A leucine flanked by glutamates and an arginine sits on a helix of the target, a gamma-glutamylcyclotransferase AIG2-like domain-containing protein from Cyanophyceae. Both chains of the binder, an antibody Fv, meet over this leucine.

Target sequence: MKYIKVFVYGTLKPGEVNYQFYCAEYVVHFFPAVAKGVLYKLPIGYPAMTKGDSNVHGFVLLFKNPLVLSELDKLEDYHPKRSPEKNEYQRQIINTFSSDGKYLGKAWSYLMSQERVELLGSQILPGGLWKP

Starting design: VH: DVQLQESGPSLVKPSQTLSLTCSVTGDSVSERLWSWIRKFPGNRLEYMGYVRSNGDTKYNPSLKSRISITRDTSKNQYYLDLNSVTTEDTATYYCANGALSYWGQGTLVTVSA VL: DIVLTQSPATLSVTPGNSVSLSCRASQSVSSHLHWYQQKSHESPRLLIKFASTLESGIPSRFSGSGSGTDFTLSINSVETEDFGMYFCQQDSSFRLTFGGGTKLEIK

Co-folded model of the target and the binder:
């Protein structure tokens, strides 16, 4: 049986507010990981990763139950049949790495478009680490 | 401490092109998304479009065939051109950042023969 | 397009009293709803961002609430400087739209 892997970099990280509500009961394992992208702080106060070549620090969460993705989709305002520009975040598969660059496999993650982060006036987090 | 200031003619004849400049200080035109908005008589506000940090533009579909937003990063300015104006384009025009948290003071443009 | 309907169109109030202004969206904008004040001959001034977050420098008598389609701007103990136009604005997608405004005037 394969696990469902989700790369998280914000409020869903272990120890962050939404982890307890959405992840803690269902997660079977997690480990630190890095993804390639650019991390922003949105003016509303939570983070967004865009595509890009910088390092974004977070965790890969492993789940057995696929219904967790449905709940995370609701949190991130992602609907698979809705036009992508109407979603706040877009769920997509990304590559994950260890801190020293070892490939750790693919995971789902929730990304925001570069256009959207700019329109909102978001601030880049150049170290790729979000702290509330 | 971002400041925006509109400049350009206050009177434009029908069928001509309305051309406005926004001068930006305290931030770089090349690094952000910048917007144009207008307010009609009667207090109706309309978002006109933007130019992004990479130079890409997006326009309100109601204006798509007539509007152009450009920039000159060396002057730290961006521009609005609105072609083929009619009296219905009479409005106060504002430049603003993407989040609409910083606005210029506005410039009234009257379209009249 | 997402239509924002503000009510009432005009609200007359005696300074010191509290008021609430309504903005209703034709479809959900989540929390991507912002409130502006505009006085005569001035540009719009951002008051509340993301439905409920007070912009820096705005008096605490201003507050916002709501999510989805129904939003409220509240002014506790209106002061004479608060009279003017109030607009809601959404940016849940590119087609940013504004409400028609509520005029707050002295009773």
């Amino acid at each position: 049986m394969k696990y469902i892997k989700v790369f998280v970099y914000g409020t869903l990280k272990p120890g962050e507010v939404n982890y307890q509500f959405y992840c803690a009961e269902y997660v079977v394992h997690f480990f630190p990981a890095v993804a390639k992208g650019v991390l922003y702080k949105l003016p509303i106060g939570y983070p967004a990763m865009t595509k890009g070549d910088s390092n974004v620090h977070g965790f890969v969460l492993l789940f057995k139950n696929p219904l967790v993705l449905s709940e995370l989709d609701k949190l991130e305002d992602y609907h698979p049949k809705r036009s992508p520009e109407k979603n706040e975040y877009q769920r997509q598969i990304i590559n994950t790495f260890s801190s020293d660059g070892k490939y750790l496999g693919k995971a789902w993650s929730y990304l925001m478009s570069q256009e959207r982060v700019e329109l909102l006036g978001s601030q880049i987090l150049p170290g790729g680490l979000w702290k509330p | 401490d971002v400041q925006l200031q509109e400049s350009g003619p206050s009177l434009v004849k029908p069928s001509q092109t309305l051309s406005l400049t926004c001068s930006v200080t305290g931030d770089s035109v090349s690094e952000r998304l910048w917007s144009w908005i207008r307010k009609f008589p009667g207090n109706r506000l309309e978002y006109m479009g933007y130019v992004r940090s990479n130079g890409d533009t997006k326009y309100n579909p109601s204006l798509k065939s007539r509007i152009s937003i450009t920039r000159d990063t060396s002057k730290n300015q961006y521009y609005l051109d609105l072609n083929s104006v009619t009296t219905e384009d009479t409005a106060t025009y504002y430049c603003a950042n993407g989040a609409l948290s910083y606005w210029g003071q506005g410039t009234l443009v009257t379209v009249s023969a | 397009d997402i239509v924002l309907t503000q009510s009432p169109a005009t609200l007359s109030v005696t300074p010191g009293n509290s008021v609430s202004l309504s903005c209703r969206a034709s479809q959900s904008v989540s929390s991507h709803l912002h409130w502006y004040q505009q006085k005569s001959h001035e540009s719009p001034r951002l008051l509340i961002k993301f439905a409920s977050t007070l912009e820096s420098g705005i008096p605490s008598r201003f507050s916002g609430s709501g999510s989805g389609t129904d939003f409220t701007l509240s002014i506790n103990s209106v002061e004479t400087e608060d009279f003017g136009m109030y607009f809601c604005q959404q940016d849940s997608s590119f087609r940013l739209t504004f409400g028609g405004g509520t005029k707050l005037e002295i009773k």

All structures and binding outcomes here are computed predictions, not measurements. Residues are numbered sequentially along each chain. Each variant is built from, and compared with, the best design so far, called the reference.

## Variant 1

Heavy-chain L33K puts a charge in CDR-H1, where leucine rests against target E118 and the central leucine, L119. After this edit, the binder is predicted to bind far more loosely, so leucine stays. No reliable pose emerges. Although E118 could offer a salt bridge, burying lysine beside L119 probably costs too much.

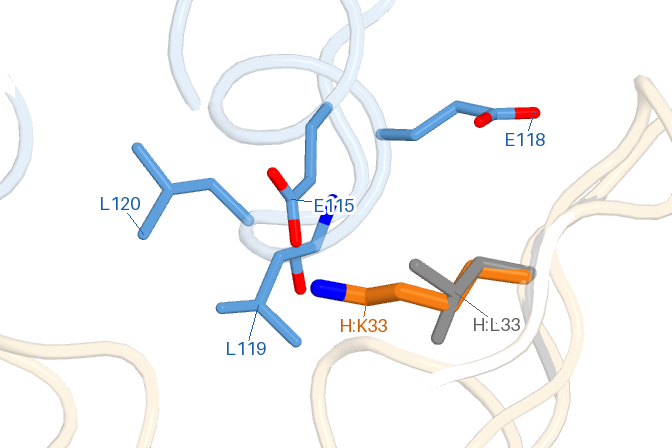
Heavy-chain L33K laid onto the reference pose, with the old side chain gray, the new one orange, and target E115, E118, L119 and L120 blue. Here and below, any dashes link polar atoms that lie close in one sampled model; the discussion ignores those that don't recur across predictions.

## Variant 2

Heavy-chain L33V shortens the same leucine, while light-chain S92N and F94V change CDR-L3 residues that graze target R116 and L119, respectively. Given these edits, the binder is expected to bind about as before, and the reference stands.

Heavy-chain V33 preserves the packing. Light-chain N92 hydrogen-bonds to target D77 and R116, and V94 settles against target E115, R116 and L119. Losing the backbone hydrogen bond between heavy-chain A99 and target L119 may offset these gains.

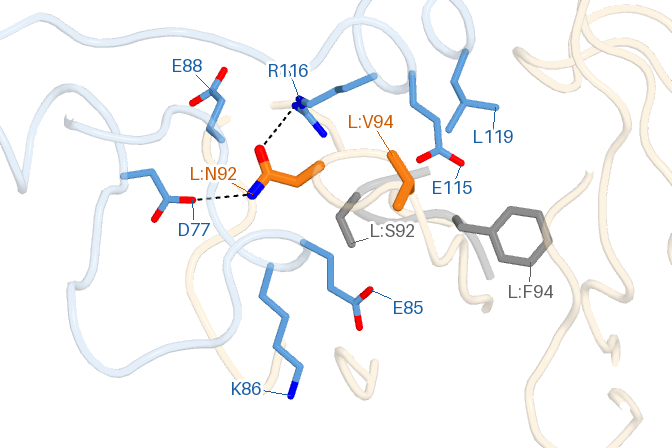
Light-chain S92N and F94V near target D77, E115, R116 and L119.

## Variant 3

Light-chain S92I, S93A and L96A all lie in CDR-L3. Both serines brush target R116, S93 also skims target E85, and L96 leans on target L119. This variant's predicted binding is on par with the reference, and it is set aside.

Light-chain A96 has no lasting contact, but I92 gains a backbone hydrogen bond to target R116, and light-chain S30 and F94 add contacts. Gains and losses plausibly cancel.

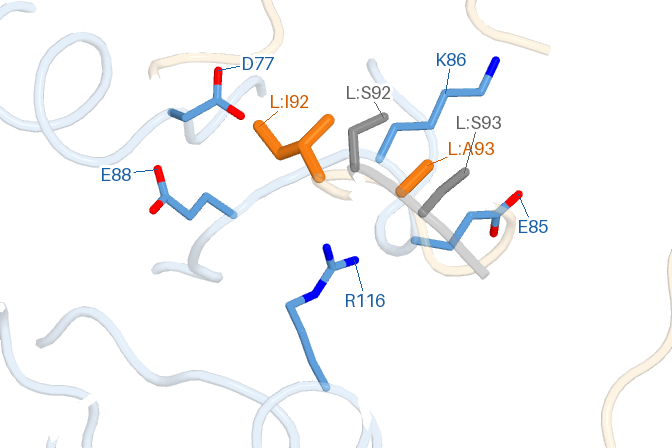
Light-chain S92I and S93A near target E85, K86 and R116.

## Variant 4

Light-chain D91S replaces a CDR-L3 aspartate that makes a backbone hydrogen bond to target R116. As a result, much predicted affinity is lost, and aspartate is retained. The complex has no dependable pose. Serine could make the same backbone bond, so that contact does not explain the loss; perhaps aspartate helps shape the loop.

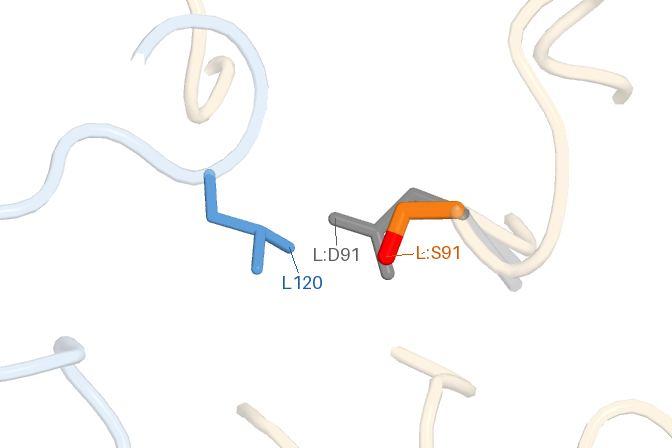
Light-chain D91S beside target L120.

## Variant 5

Heavy-chain S53T alters a CDR-H2 serine hydrogen-bonded to target E118, and light-chain F50V removes a CDR-L2 ring lying on target P43 and I44. Relative to the reference, the pair is predicted to strengthen the association, and both edits carry forward.

Threonine keeps the hydrogen bonds and adds packing against E118, presumably through its extra methyl group, while valine still reaches I44. Either edit, or both, could account for the gain.

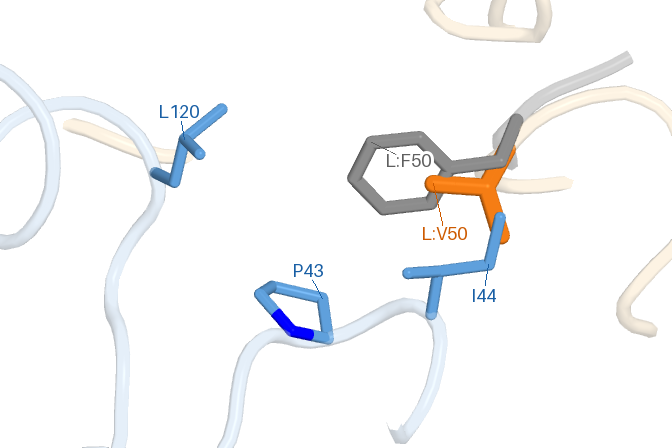
Light-chain F50V with target P43, I44 and L120.

## Variant 6

Light-chain S92R puts a long, positive side chain where serine only grazes target R116. After this edit, the binder is predicted to bind more tightly and becomes the reference.

The arginine forms salt bridges with target D77 and E88, plus hydrogen bonds involving backbone atoms with target K86 and R116. Reaching this acidic patch apparently outweighs both the nearby positive charges of target R82 and R116 and a lost salt bridge between heavy-chain K58 and target E115.

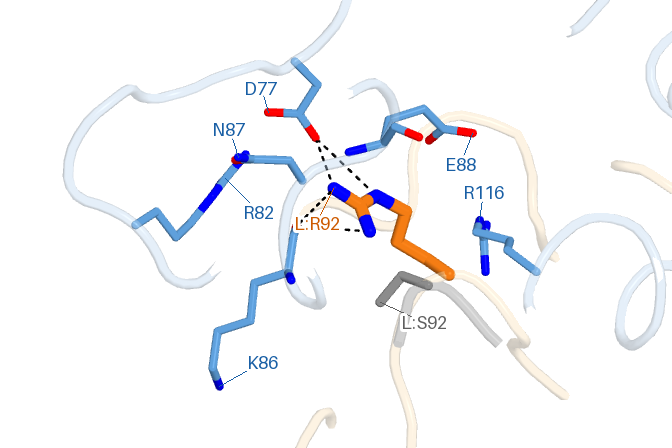
Light-chain S92R among target D77, R82, K86, E88 and R116.

## Variant 7

Heavy-chain Y50G removes a CDR-H2 side chain that hydrogen-bonds to target E115 and presses against E115 and L119. Given this edit, the binder is expected to bind far worse, so tyrosine stays. Its placement on the target becomes uncertain. Glycine probably leaves a cavity over the helix and may loosen the binder's backbone.

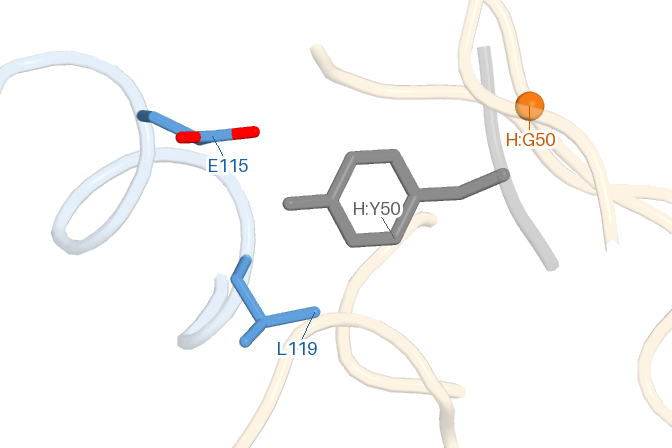
Heavy-chain Y50G with target E115 and L119.

## Variant 8

Heavy-chain L33M, K58R and A99V span all three heavy-chain CDRs. In the reference, L33 touches target E118 and L119, K58 pairs with target E85, and A99 shares a backbone hydrogen bond with target L119. This variant's predicted binding is stronger, and all three edits are kept.

Methionine preserves the packing, and arginine bridges both E85 and E115. Valine gives up the backbone bond and only skims the target, while light-chain F94 gains packing on target E85, E115 and R116. The added salt bridge is a plausible cause, but no edit is tested alone.

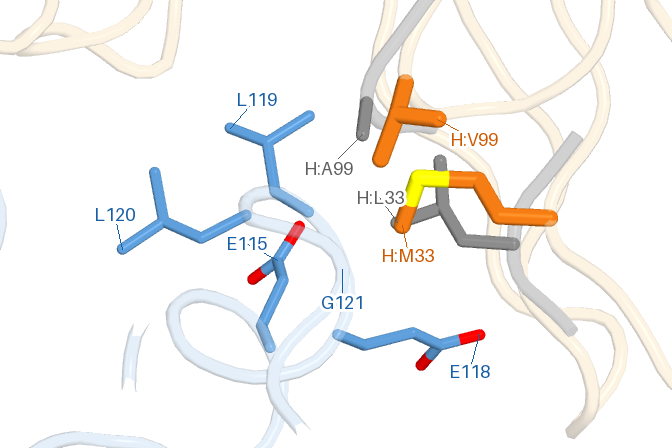
Heavy-chain L33M and A99V near target E118, L119, L120 and G121.

## Variant 9

Light-chain R92Q neutralizes the arginine engaging target D77, K86 and E88, and light-chain L96V shortens the leucine against target L119. As a result, predicted affinity is lost, and neither edit is kept.

Glutamine retains only the backbone bond to target R116, valine scarcely reaches L119, and light-chain H32 and D91 lose hydrogen bonds. Weaker charge pairing and looser packing may both contribute.

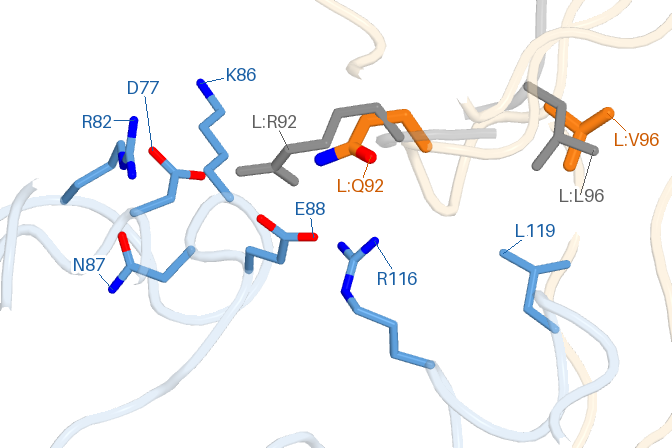
Light-chain R92Q and L96V with target D77, E88, R116 and L119.

## Variant 10

Heavy-chain R52M replaces a CDR-H2 arginine that lies against target E115 and forms a salt bridge with E118. Light-chain R92L and S93L replace the partner of target D77 and a serine grazing target R116 and L119. Relative to the reference, these edits are predicted to weaken the association greatly, and they are dropped.

No trustworthy pose remains. A likely reason is that nonpolar side chains leave two acidic spots without their partners.

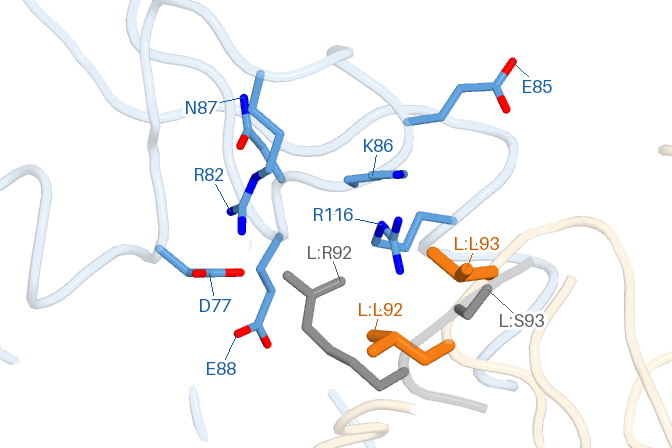
Light-chain R92L and S93L near target D77, E85, E88 and R116.

## Variant 11

Light-chain S93N changes only the serine that brushes target R116 and L119. After this edit, the binder is predicted to bind as before, and the reference is unchanged. Asparagine makes only glancing contact with target E85, R116 and L119, suggesting that this position contributes little.

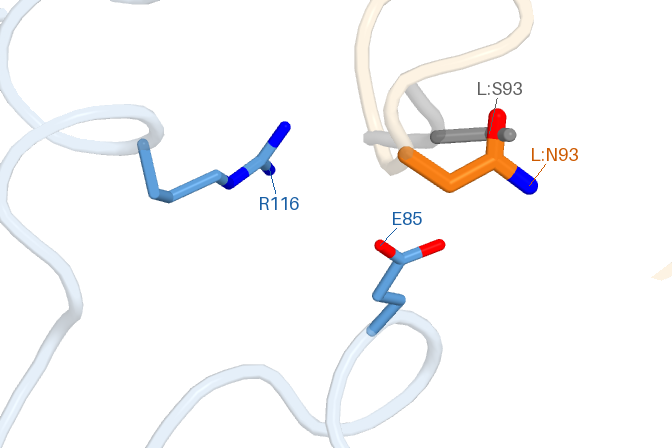
Light-chain S93N beside target E85 and R116.

## Variant 12

Heavy-chain Y50R and light-chain L96I change two residues resting on target L119, including the tyrosine bonded to target E115. Given both, the binder is expected to bind far worse, so neither is adopted.

The pose is unresolved. Arginine could in principle pair with E115 but probably cannot reproduce the ring's fit, and isoleucine's different branching may add to the cost.

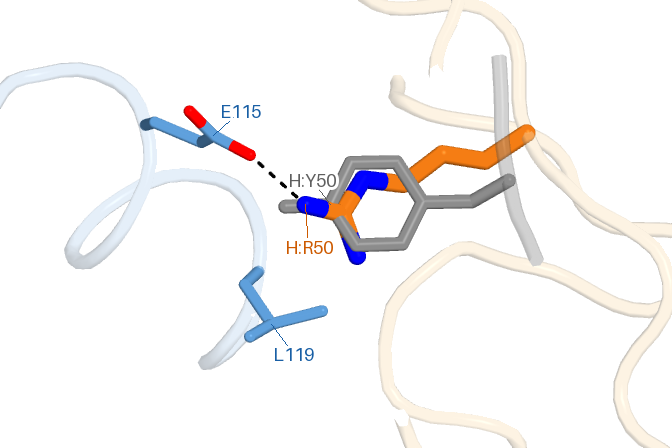
Heavy-chain Y50R with target E115 and L119.

## Variant 13

Heavy-chain Y50M and R52E replace the tyrosine on target E115 and L119 and the arginine paired with target E118. Light-chain F94Y adds a hydroxyl to a ring touching target E85, E115, R116 and L119. This variant's predicted binding is far weaker than that of the reference, which stands.

Without a credible pose, the causes cannot be separated. Glutamate facing E118 should be repelled, and methionine lacks tyrosine's ring and hydroxyl.

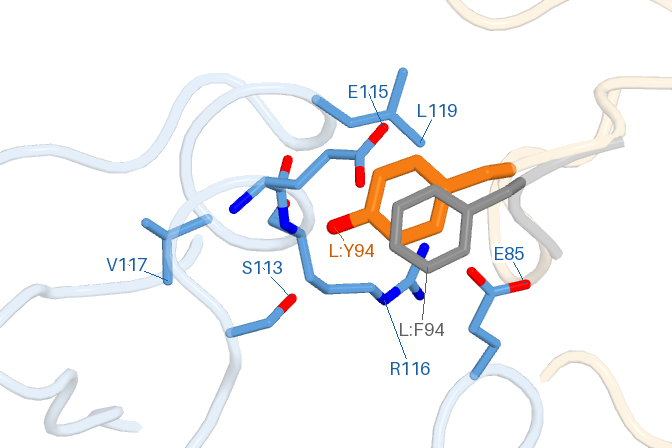
Light-chain F94Y laid onto the reference pose, near target E85, E115, R116 and L119.

## Variant 14

Heavy-chain Y50L puts leucine in place of the tyrosine on target E115 and L119, and light-chain R92D reverses the charge facing target D77 and E88. As a result, a large loss of affinity is expected, and both edits are discarded.

No clear binding geometry emerges. Leucine cannot supply tyrosine's hydrogen bond, and aspartate probably repels the acidic patch.

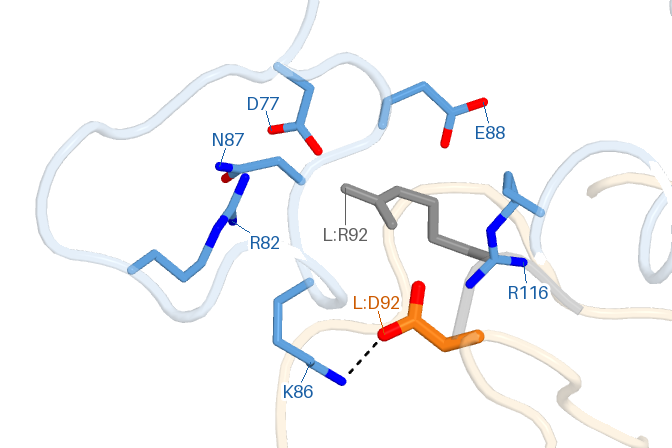
Light-chain R92D among target D77, R82, K86, E88 and R116.

## What the predictions favor

The best design is variant 8, predicted to bind far better than the start, with a confidently modelled interface. It carries heavy-chain L33M, S53T, K58R and A99V, and light-chain F50V and S92R.

Final design: VH: DVQLQESGPSLVKPSQTLSLTCSVTGDSVSERMWSWIRKFPGNRLEYMGYVRTNGDTRYNPSLKSRISITRDTSKNQYYLDLNSVTTEDTATYYCANGVLSYWGQGTLVTVSA VL: DIVLTQSPATLSVTPGNSVSLSCRASQSVSSHLHWYQQKSHESPRLLIKVASTLESGIPSRFSGSGSGTDFTLSINSVETEDFGMYFCQQDRSFRLTFGGGTKLEIK

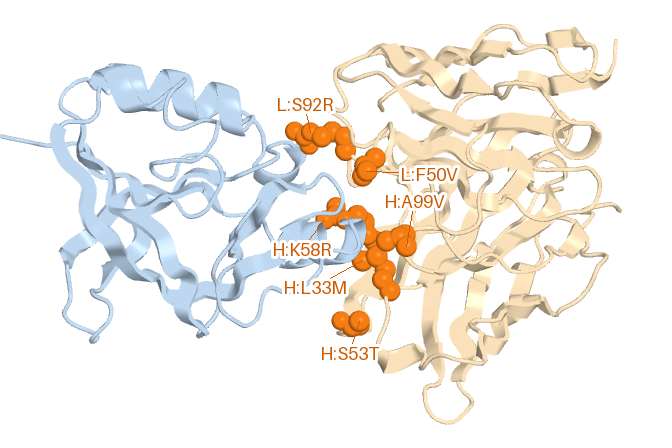
The whole final complex, with the target pale blue, the binder pale orange, and side chains that differ from the start as orange spheres.

The predictions favor a nonpolar cradle for target L119, made of heavy-chain M33 and Y50 with light-chain F94 and L96. Around it, they favor positive partners for the target's acids: heavy-chain R52 for E118, heavy-chain R58 for E85 and E115, and light-chain R92 for the D77 and E88 patch. Only the last is shown to improve predicted binding as a single edit. Heavy-chain T53 supplies a hydroxyl for target E118, and the small, nonpolar light-chain V50 suffices against target P43 and I44.

They also favor keeping light-chain D91 and heavy-chain Y50, since every variant replacing either fares far worse, though most Y50 replacements come with other edits. They argue against lysine at heavy-chain 33 and, on the evidence of combined edits, against neutralizing or reversing the charge at heavy-chain 52 or light-chain 92.